Client: My target is a putative anti-sigma regulatory factor, a serine/threonine protein kinase from Paracoccaceae: MPCDRGLSSRITLPSAPLAVREALASLVGSPVIRSLPQEDRLNAEILLAEVLNNCVEHAYGDGKGEIEVSLALRRGRLACEIVDRGRPMAGRTLPPRRDLRAGAAPPLAEGGFGWPIIRALARDLAYRNENGVNRLTFRLGPAEAECCP

The starting design is a 74-residue minibinder: SAKAAAKEIAEEAKEYFHSEGNDAEDAKEIIEDIEDEIKEVEENASDDEDDEKILIILLAIKRYFIRLYRALSQ

A model of the two together, with the target as the first chain:
């Protein structure tokens, strides 16, 4: 069970959609993500795709800039940190939580930022903006094993 | 189950992520396949929490390929 043996990975990518594809291929091939169960690897790829594309589309838009991705295993689960220097989120906070099963079609089909998707896949989601730096942190997988044997 | 079906669809989309000849037509075909699957899941998914997660996964994959399609079409 080698999960917390200091596995980590860090990459930097330019803010561009094809750079996101290249970054995802690199991250999926990293020791951190390869150490996850297959279902978690897929979810990590999907979640990272949404988050990185949000940086491209929302934080930078038509502007240029870099996005830094840091991955680590913590207690056998993936921990992620995404850093950019683009536009801060409105109100400098995460968007309000929405329940996707509340009987209404979610706004995901339009050009929204996909925050309902991110919240559905990520745990411990936290956002900070300090000194012009956006920092988003989250974990992948179910809540910690409070109810697991 | 619907969760197993979503996993299979996501694995197929992953193959397209890494296939040779990644062009806009490939992305468009994947988008169309995902839209068909979303429709099937919505028609059969009346009462299961797992169905919501499957739709979320499918929507996220669709959004990724729409972005890829736009980038490759330029």
């Amino acid at each position: 069970m080698p999960c917390d043996r200091g596995l980590s990975s860090r990459i930097t990518l330019p803010s561009a959609p094809l750079a996101v594809r290249e970054a995802l291929a690199s991250l999926v091939g990293s020791p951190v993500i390869r150490s996850l169960p297959q279902e978690d690897r897929l979810n990590a790829e999907i979640l990272l795709a949404e988050v990185l594309n949000n940086c491209v589309e929302h934080a930078y838009g038509d502007g240029k800039g870099e996005i830094e991705v840091s991955l680590a295993l913590r207690r056998g689960r993936l921990a992620c940190e995404i850093v950019d220097r683009g536009r801060p989120m409105a109100g400098r906070t995460l968007p309000p939580r929405r329940d996707l099963r509340a009987g209404a079609a979610p706004p995901l089909a339009e050009g929204g930022f996909g925050w309902p998707i991110i919240r559905a896949l990520a745990r411990d989601l936290a956002y900070r903006n300090e000194n012009g730096v956006n920092r988003l942190t989250f974990r992948l997988g179910p809540a910690e094993a409070e109810c697991c044997p | 189950s619907a969760k197993a079906a979503a996993k299979e669809i996501a694995e197929e989309a992953k193959e397209y992520f890494h296939s040779e000849g990644n062009d806009a037509e490939d992305a468009k075909e994947i988008i169309e396949d995902i839209e068909d699957e979303i429709k099937e899941v919505e028609e059969n998914a009346s009462d299961d929490e797992d169905d919501e997660k499957i739709l979320i996964i499918l929507l996220a994959i669709k959004r990724y390929f729409i972005r890829l399609y736009r980038a490759l079409s330029q």

How does it sit?

Consultant: Mainly on its third helix. There, Ile56, Ala60 and Ile61 meet a hydrophobic target surface including Ile46 and Ile117, while the binder's Arg63 and Arg67 form salt bridges to an acidic patch, target Glu50 and Glu57. The helix ends against target Pro17, Leu18 and Arg21. Helix 1 lies alongside, touching target Ala25, Gln38, Leu42 and Glu45. All structures and outcomes here are computed predictions, not measurements.

Client: Real talk, is A10W+D48G+R63E+R67H bad news for binding?

Consultant: Yes, predicted binding suffers, so the start remains the baseline. Binder Arg63 pairs with target Glu50, and a glutamate puts like charges together there, a likely cost. His67 keeps a hydrogen bond to target Glu57 but lacks the arginine's salt bridges. Trp10 reaches more of the target, and the pose shifts.

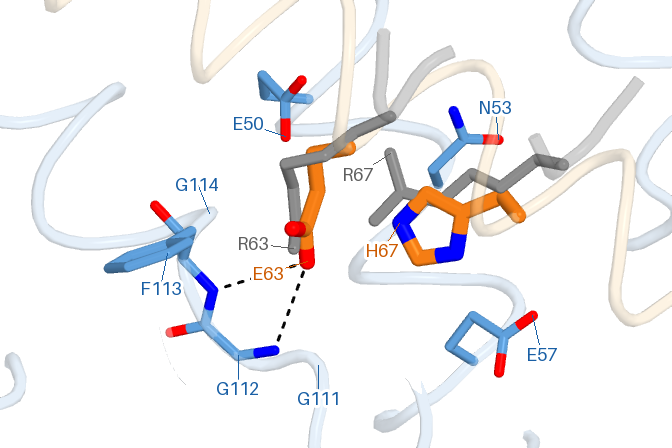
R63E and R67H near target Glu50, Glu57 and Phe113, with old side chains gray, new ones orange and target residues blue. Throughout, dashed lines are the polar contacts of just the one model drawn; the text goes by what most predictions agree on, which may be fewer bonds.

Client: Does Y64Q reduce the binder's affinity for the target?

Consultant: No, it raises predicted affinity and becomes the baseline. On helix 3, Tyr64 touches target Leu24 and Ala49, while glutamine keeps only Ala49. The binder resettles, and its Lys14 gains a salt bridge to target Glu45. The slimmer side chain may let the helices seat better.

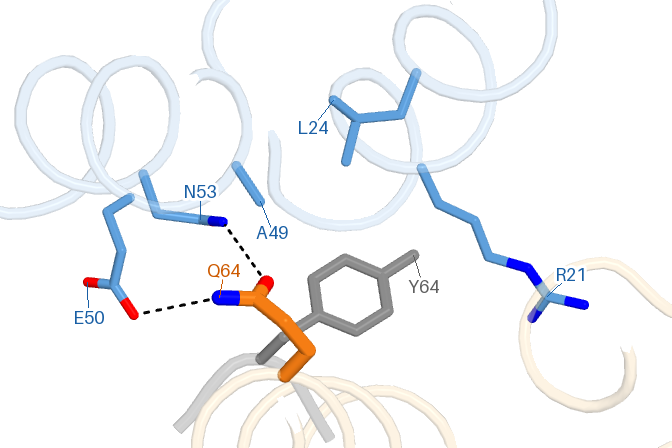
Y64Q beside target Leu24 and Ala49.

Client: Before I put K7H+F17G+L55K+A60L on the order sheet, does it hurt binding?

Consultant: Yes, predicted binding suffers badly. In the baseline, Phe17 rests on target Arg21, Leu55 on target Ala102, and Ala60 against target Ile46 and Ile117. The variant cannot be placed reliably, so crowding by Leu60 and loss of the Phe17 ring are only possible explanations.

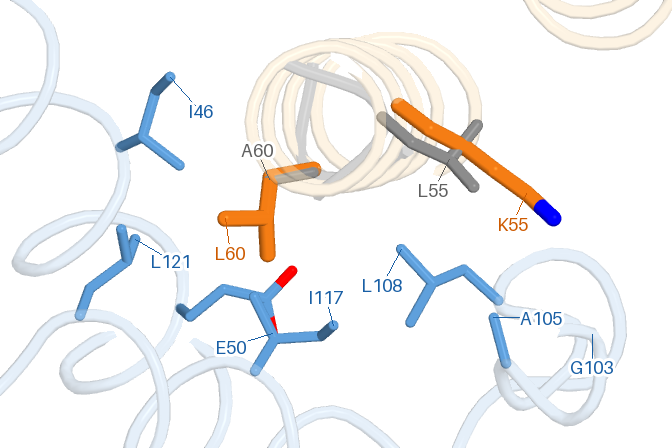
A60L and L55K with target Ile46, Leu108 and Ile117.

Client: Might H18R+S19Y+L55M+R70Y be expected to bind more poorly?

Consultant: Yes, poorer binding is expected. His18, ending helix 1, nestles against target Leu24 and Ala25 and hydrogen-bonds to Glu45. Arginine keeps none of this, perhaps being too long, and binder Lys14 loses its salt bridge. Tyr19 adds a backbone hydrogen bond to target Arg21, but Met55 lets go of target Ala102.

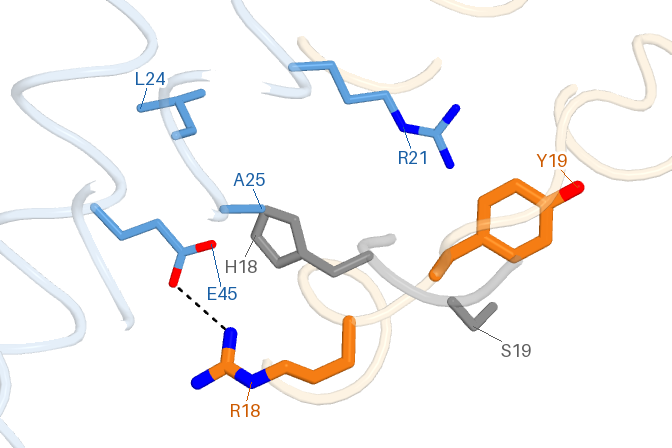
H18R and S19Y with target Arg21, Leu24, Ala25 and Glu45.

Client: Claim: K14L+E42R+I57R+R67H binds better than the baseline. Agree or disagree?

Consultant: Agree, it is predicted to bind better, and these swaps carry forward. On helix 3, Ile57 touches only target Ile46. Arginine keeps that and adds packing on target Leu42, a salt bridge to Glu39 and a hydrogen bond to Asn43, using both its greasy stem and its charged tip. That plausibly outweighs the salt bridges surrendered at binder positions 14 and 67, though no swap is isolated. Leu14 still covers target Leu42 and Glu45.

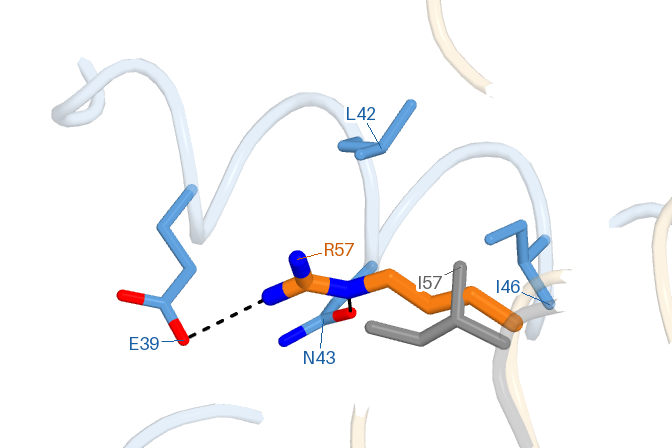
I57R among target Glu39, Leu42, Asn43 and Ile46.

Client: Real talk, is R63L+H67L+L72Y bad news?

Consultant: Yes, predicted binding falls sharply, with no dependable pose. Binder Arg63 and His67 face target Glu50, Asn53 and Glu57. Leucines can supply neither the salt bridge nor the hydrogen bond, probably leaving that polar patch unsatisfied.

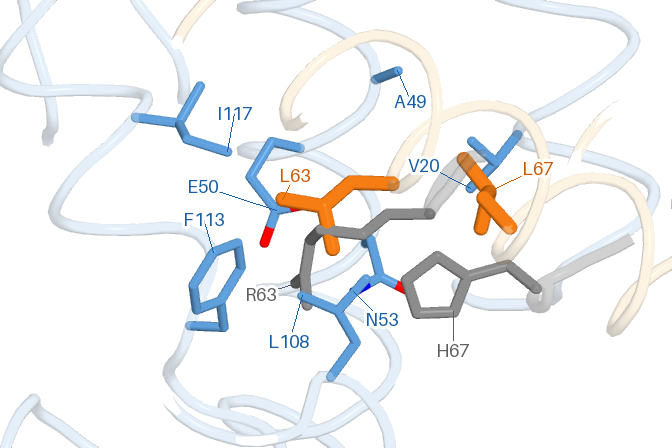
R63L and H67L near target Glu50, Asn53 and Phe113.

Client: Does E52R reduce affinity?

Consultant: No, predicted affinity stays about level, and the baseline stands. Glu52, early in helix 3, only grazes target Arg101. Arginine approaches the like-charged target Arg97, while binder Lys7 gains a salt bridge to target Glu39. These effects may be small or may cancel.

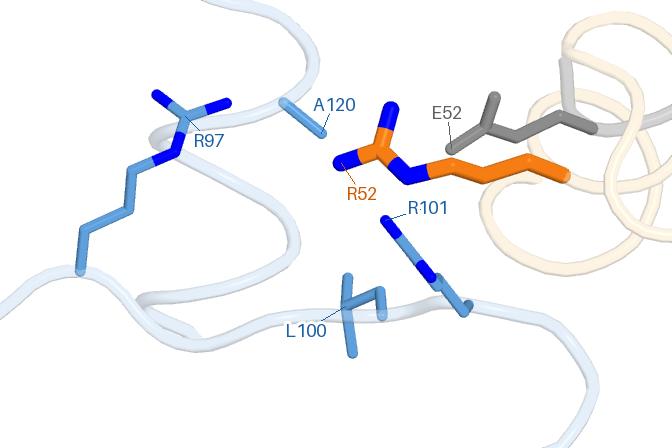
E52R near target Arg97 and Arg101.

Client: Before I order L59H+A60G+L68Y, does it hurt binding?

Consultant: No, it is predicted to help, and it becomes the baseline. Leu59 merely brushes target Ile117, whereas His59 lies against target Phe113, as binder Arg63 now does. Tyr68 spans target Leu18 and Arg21, where leucine reaches only Arg21. Gly60 loosens contact with target Ile46 and Ile117, and binder Gln64 gains a hydrogen bond to target Glu45. The new rings may cover the surface better, but the credit belongs to the whole step.

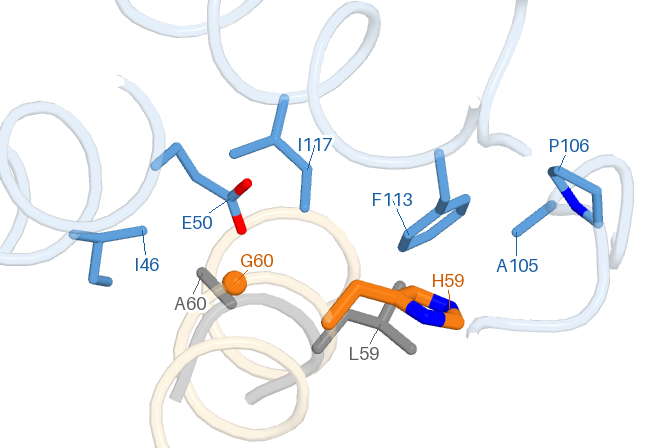
A60G and L59H with target Ile46, Phe113 and Ile117.

Client: Might L14F+F17L+S19K+Q64R bind more poorly?

Consultant: Yes, much poorer binding is expected. Phe14 adds contact with target Ile46, and Arg64 forms a salt bridge to target Glu45. However, Leu17 loses the phenylalanine's hold on target Arg21 and Leu24, Lys19 loses a backbone hydrogen bond to that arginine, and binder His18 slips off target Leu24 and Ala25. Loosening the end of helix 1 seems to outweigh the gains.

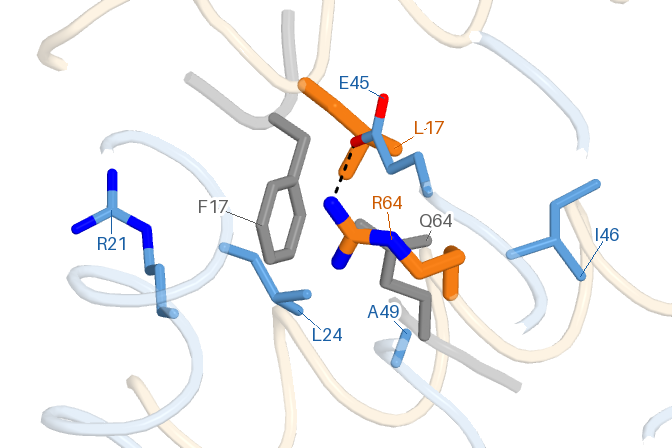
Q64R and F17L with target Arg21, Leu24, Glu45 and Ala49.

Client: Claim: D48T+I56F+Y68V+R70Y beats the baseline. Agree or disagree?

Consultant: Disagree; predicted binding is far worse, and its placement is uncertain. Binder Ile56 fits among target Leu100, Ala120 and Leu121, where phenylalanine may be too bulky. Val68 also lacks the tyrosine's reach toward target Leu18.

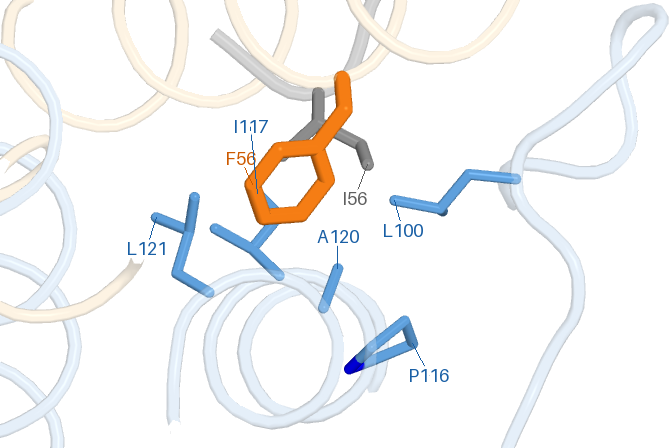
I56F, laid onto the earlier design's pose, with target Leu100, Ala120 and Leu121.

Client: Real talk, is E52Q+R57Y+Y68L bad news?

Consultant: Yes, modelled binding suffers. Tyr57 hydrogen-bonds to target Glu39 and Asn43 but has no charge for the arginine's salt bridge, and Leu68 gives up target Leu18. Either loss could matter, and a new hydrogen bond from Gln52 to the backbone of target Arg101 apparently doesn't compensate.

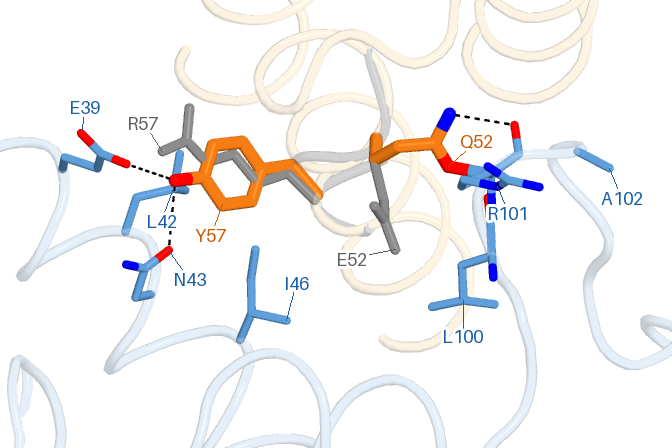
R57Y and E52Q with target Glu39, Asn43 and Arg101.

Client: Does R42K+R57N+R63D+H67L reduce affinity?

Consultant: Yes, predicted affinity drops steeply, and no trustworthy pose emerges. This step removes the binder arginines that pair with target Glu39 and Glu50, and Asp63 would bring negative charge to the acidic patch. Lost charge complementarity is a reasonable inference.

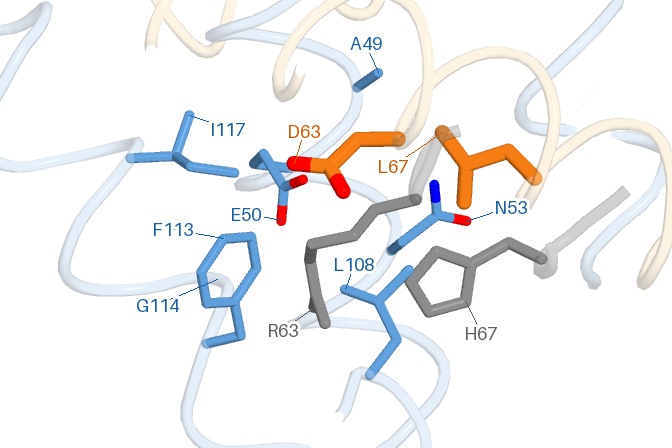
R63D and H67L, laid onto the earlier design's pose, near target Glu50, Asn53 and Phe113.

Client: Before L14S+F17M+Y68V goes on the order sheet, does it hurt?

Consultant: Yes, predicted binding is far weaker. Ser14 hydrogen-bonds to target Glu45 but abandons the leucine's packing on target Leu42. Met17 and Val68 still touch target Arg21, yet lose target Leu24 and Leu18 respectively. Each swap sheds hydrophobic contact, and the costs probably add up.

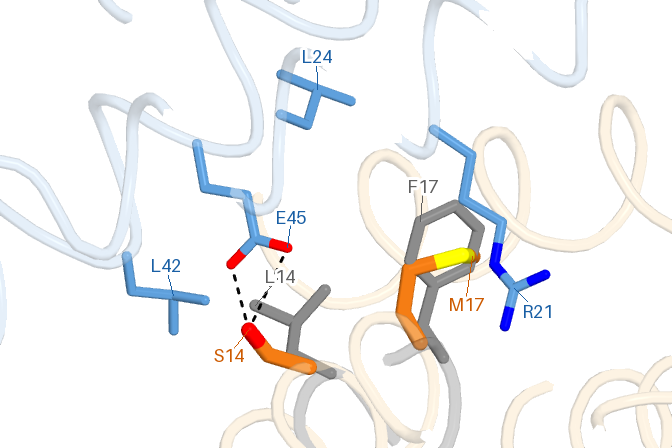
F17M and L14S with target Arg21, Leu24, Leu42 and Glu45.

Client: Might F17A alone be expected to bind more poorly?

Consultant: Yes, far poorer binding is expected. Ala17 retains the backbone hydrogen bond to target Arg21, but the ring's packing against target Arg21 and Leu24 disappears, and binder Tyr68 comes off target Leu18. This lone swap shows that the side chain matters, perhaps also by steadying the end of helix 3.

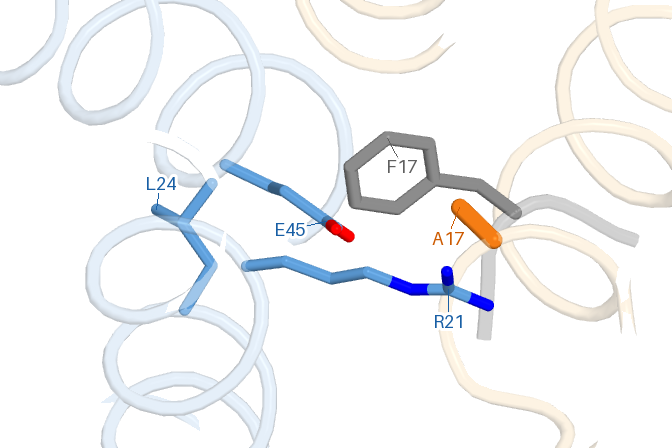
F17A beside target Arg21, Leu24 and Glu45.

Client: Claim: H18G+I56F+R63Y+Y68F is a better binder than the baseline. Agree or disagree?

Consultant: Disagree; it is predicted to bind far worse, with no reliable arrangement to inspect. Gly18 removes the side chain that meets target Leu24, Ala25 and Glu45, Tyr63 cannot form a salt bridge to target Glu50, and Phe56 may again be crowded. Their shares can't be separated.

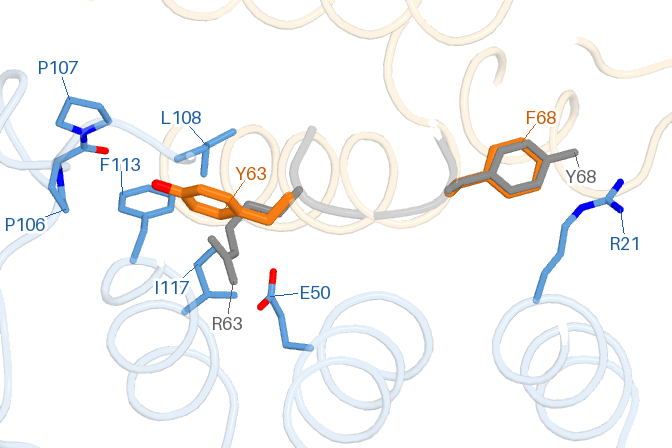
R63Y and Y68F, laid onto the earlier design's pose, with target Arg21, Glu50 and Phe113.

Client: Real talk, is E11M+F17P+I61L bad news?

Consultant: Yes, computed binding suffers heavily. Met11 trades a hydrogen bond to target Gln38 for packing there and on target Leu42, while Leu61 keeps the contact with target Ile46. Pro17 is the likelier cause: it hardly reaches target Arg21, lacks the aromatic ring and may distort helix 1. Binder His18 also leaves target Leu24.

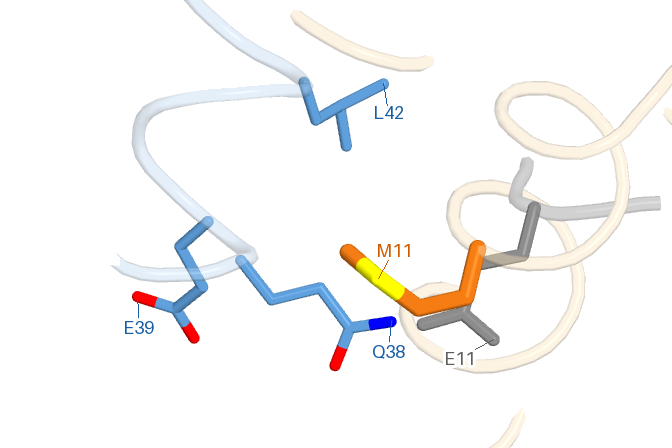
E11M near target Gln38, Glu39 and Leu42.

Client: Does K39E reduce affinity?

Consultant: No, predicted affinity is essentially unchanged, so the baseline stays. Binder position 39 lies on helix 2, and neither side chain makes lasting contact with the target, which probably explains why reversing the charge is tolerated.

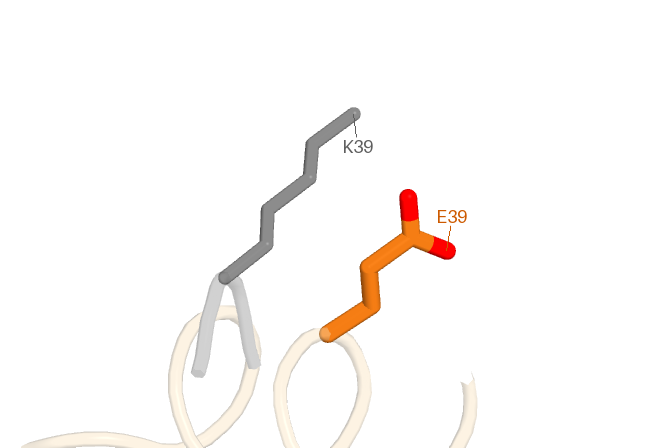
K39E, with no target residue close enough to be drawn.

Client: Before I order N22S+D47N+R57W+Y68N, does it hurt binding?

Consultant: Yes, predicted binding suffers. Trp57 preserves the arginine's packing and its hydrogen bond to target Asn43, but not its salt bridge to target Glu39, although binder Lys3 and Lys53 now pair with that glutamate. Asn68 loses target Leu18, and binder Leu14 leaves target Leu42. Those losses seem to outweigh Ser22's new hydrogen bond to target Arg21.

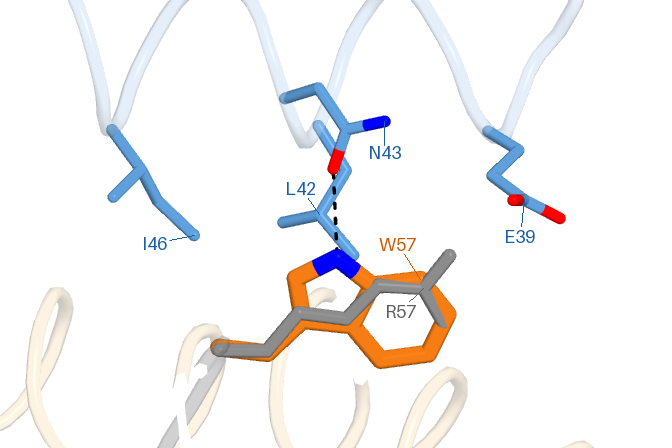
R57W among target Glu39, Leu42, Asn43 and Ile46.

Client: Which design comes out best overall?

Consultant: The one carrying Y64Q, then K14L+E42R+I57R+R67H, then L59H+A60G+L68Y. It is predicted to bind far better than the start, with a confidently modelled interface: SAKAAAKEIAEEALEYFHSEGNDAEDAKEIIEDIEDEIKEVRENASDDEDDEKILIRLHGIKRQFIHYYRALSQ

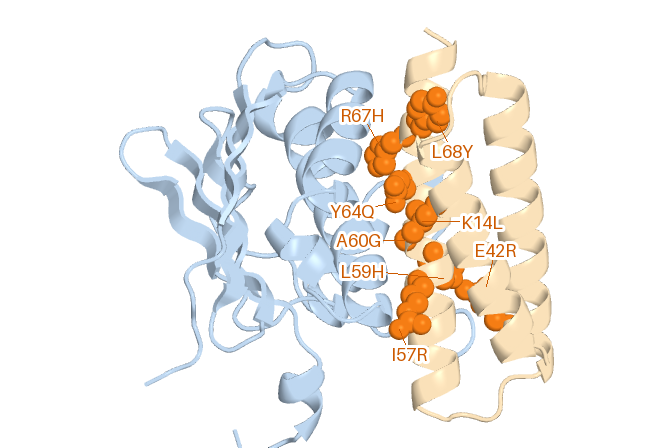
The whole final complex, target pale blue and binder pale orange, with side chains that differ from the start as orange spheres.

Client: So what does this target want from a binder?

Consultant: The predictions favor helix 3 as the main contact, braced by the end of helix 1. The clearest single-swap evidence supports Phe17, with its ring on target Arg21 and Leu24, and glutamine rather than tyrosine at binder position 64, over target Ala49.

The rest is inferred from combined swaps. Arginines at binder positions 57 and 63 suit target Glu39 and Glu50. Hydrophobic Leu14 covers target Leu42, Ile56 fits by target Leu100 and Leu121, and Tyr68 spans target Leu18 and Arg21. Compact histidines serve at binder position 18 beside target Glu45, at 59 against target Phe113, and at 67 near target Asn53 and Glu57.

The predictions argue against removing the ring at binder position 17, shrinking 14 or 68, adding bulk at 56 or 60, or giving up the positive charge at 57 or 63. They also disfavor acids or leucines facing the target's Glu50 patch. An added salt bridge or hydrogen bond is no assurance of better predicted binding when established packing is lost with it.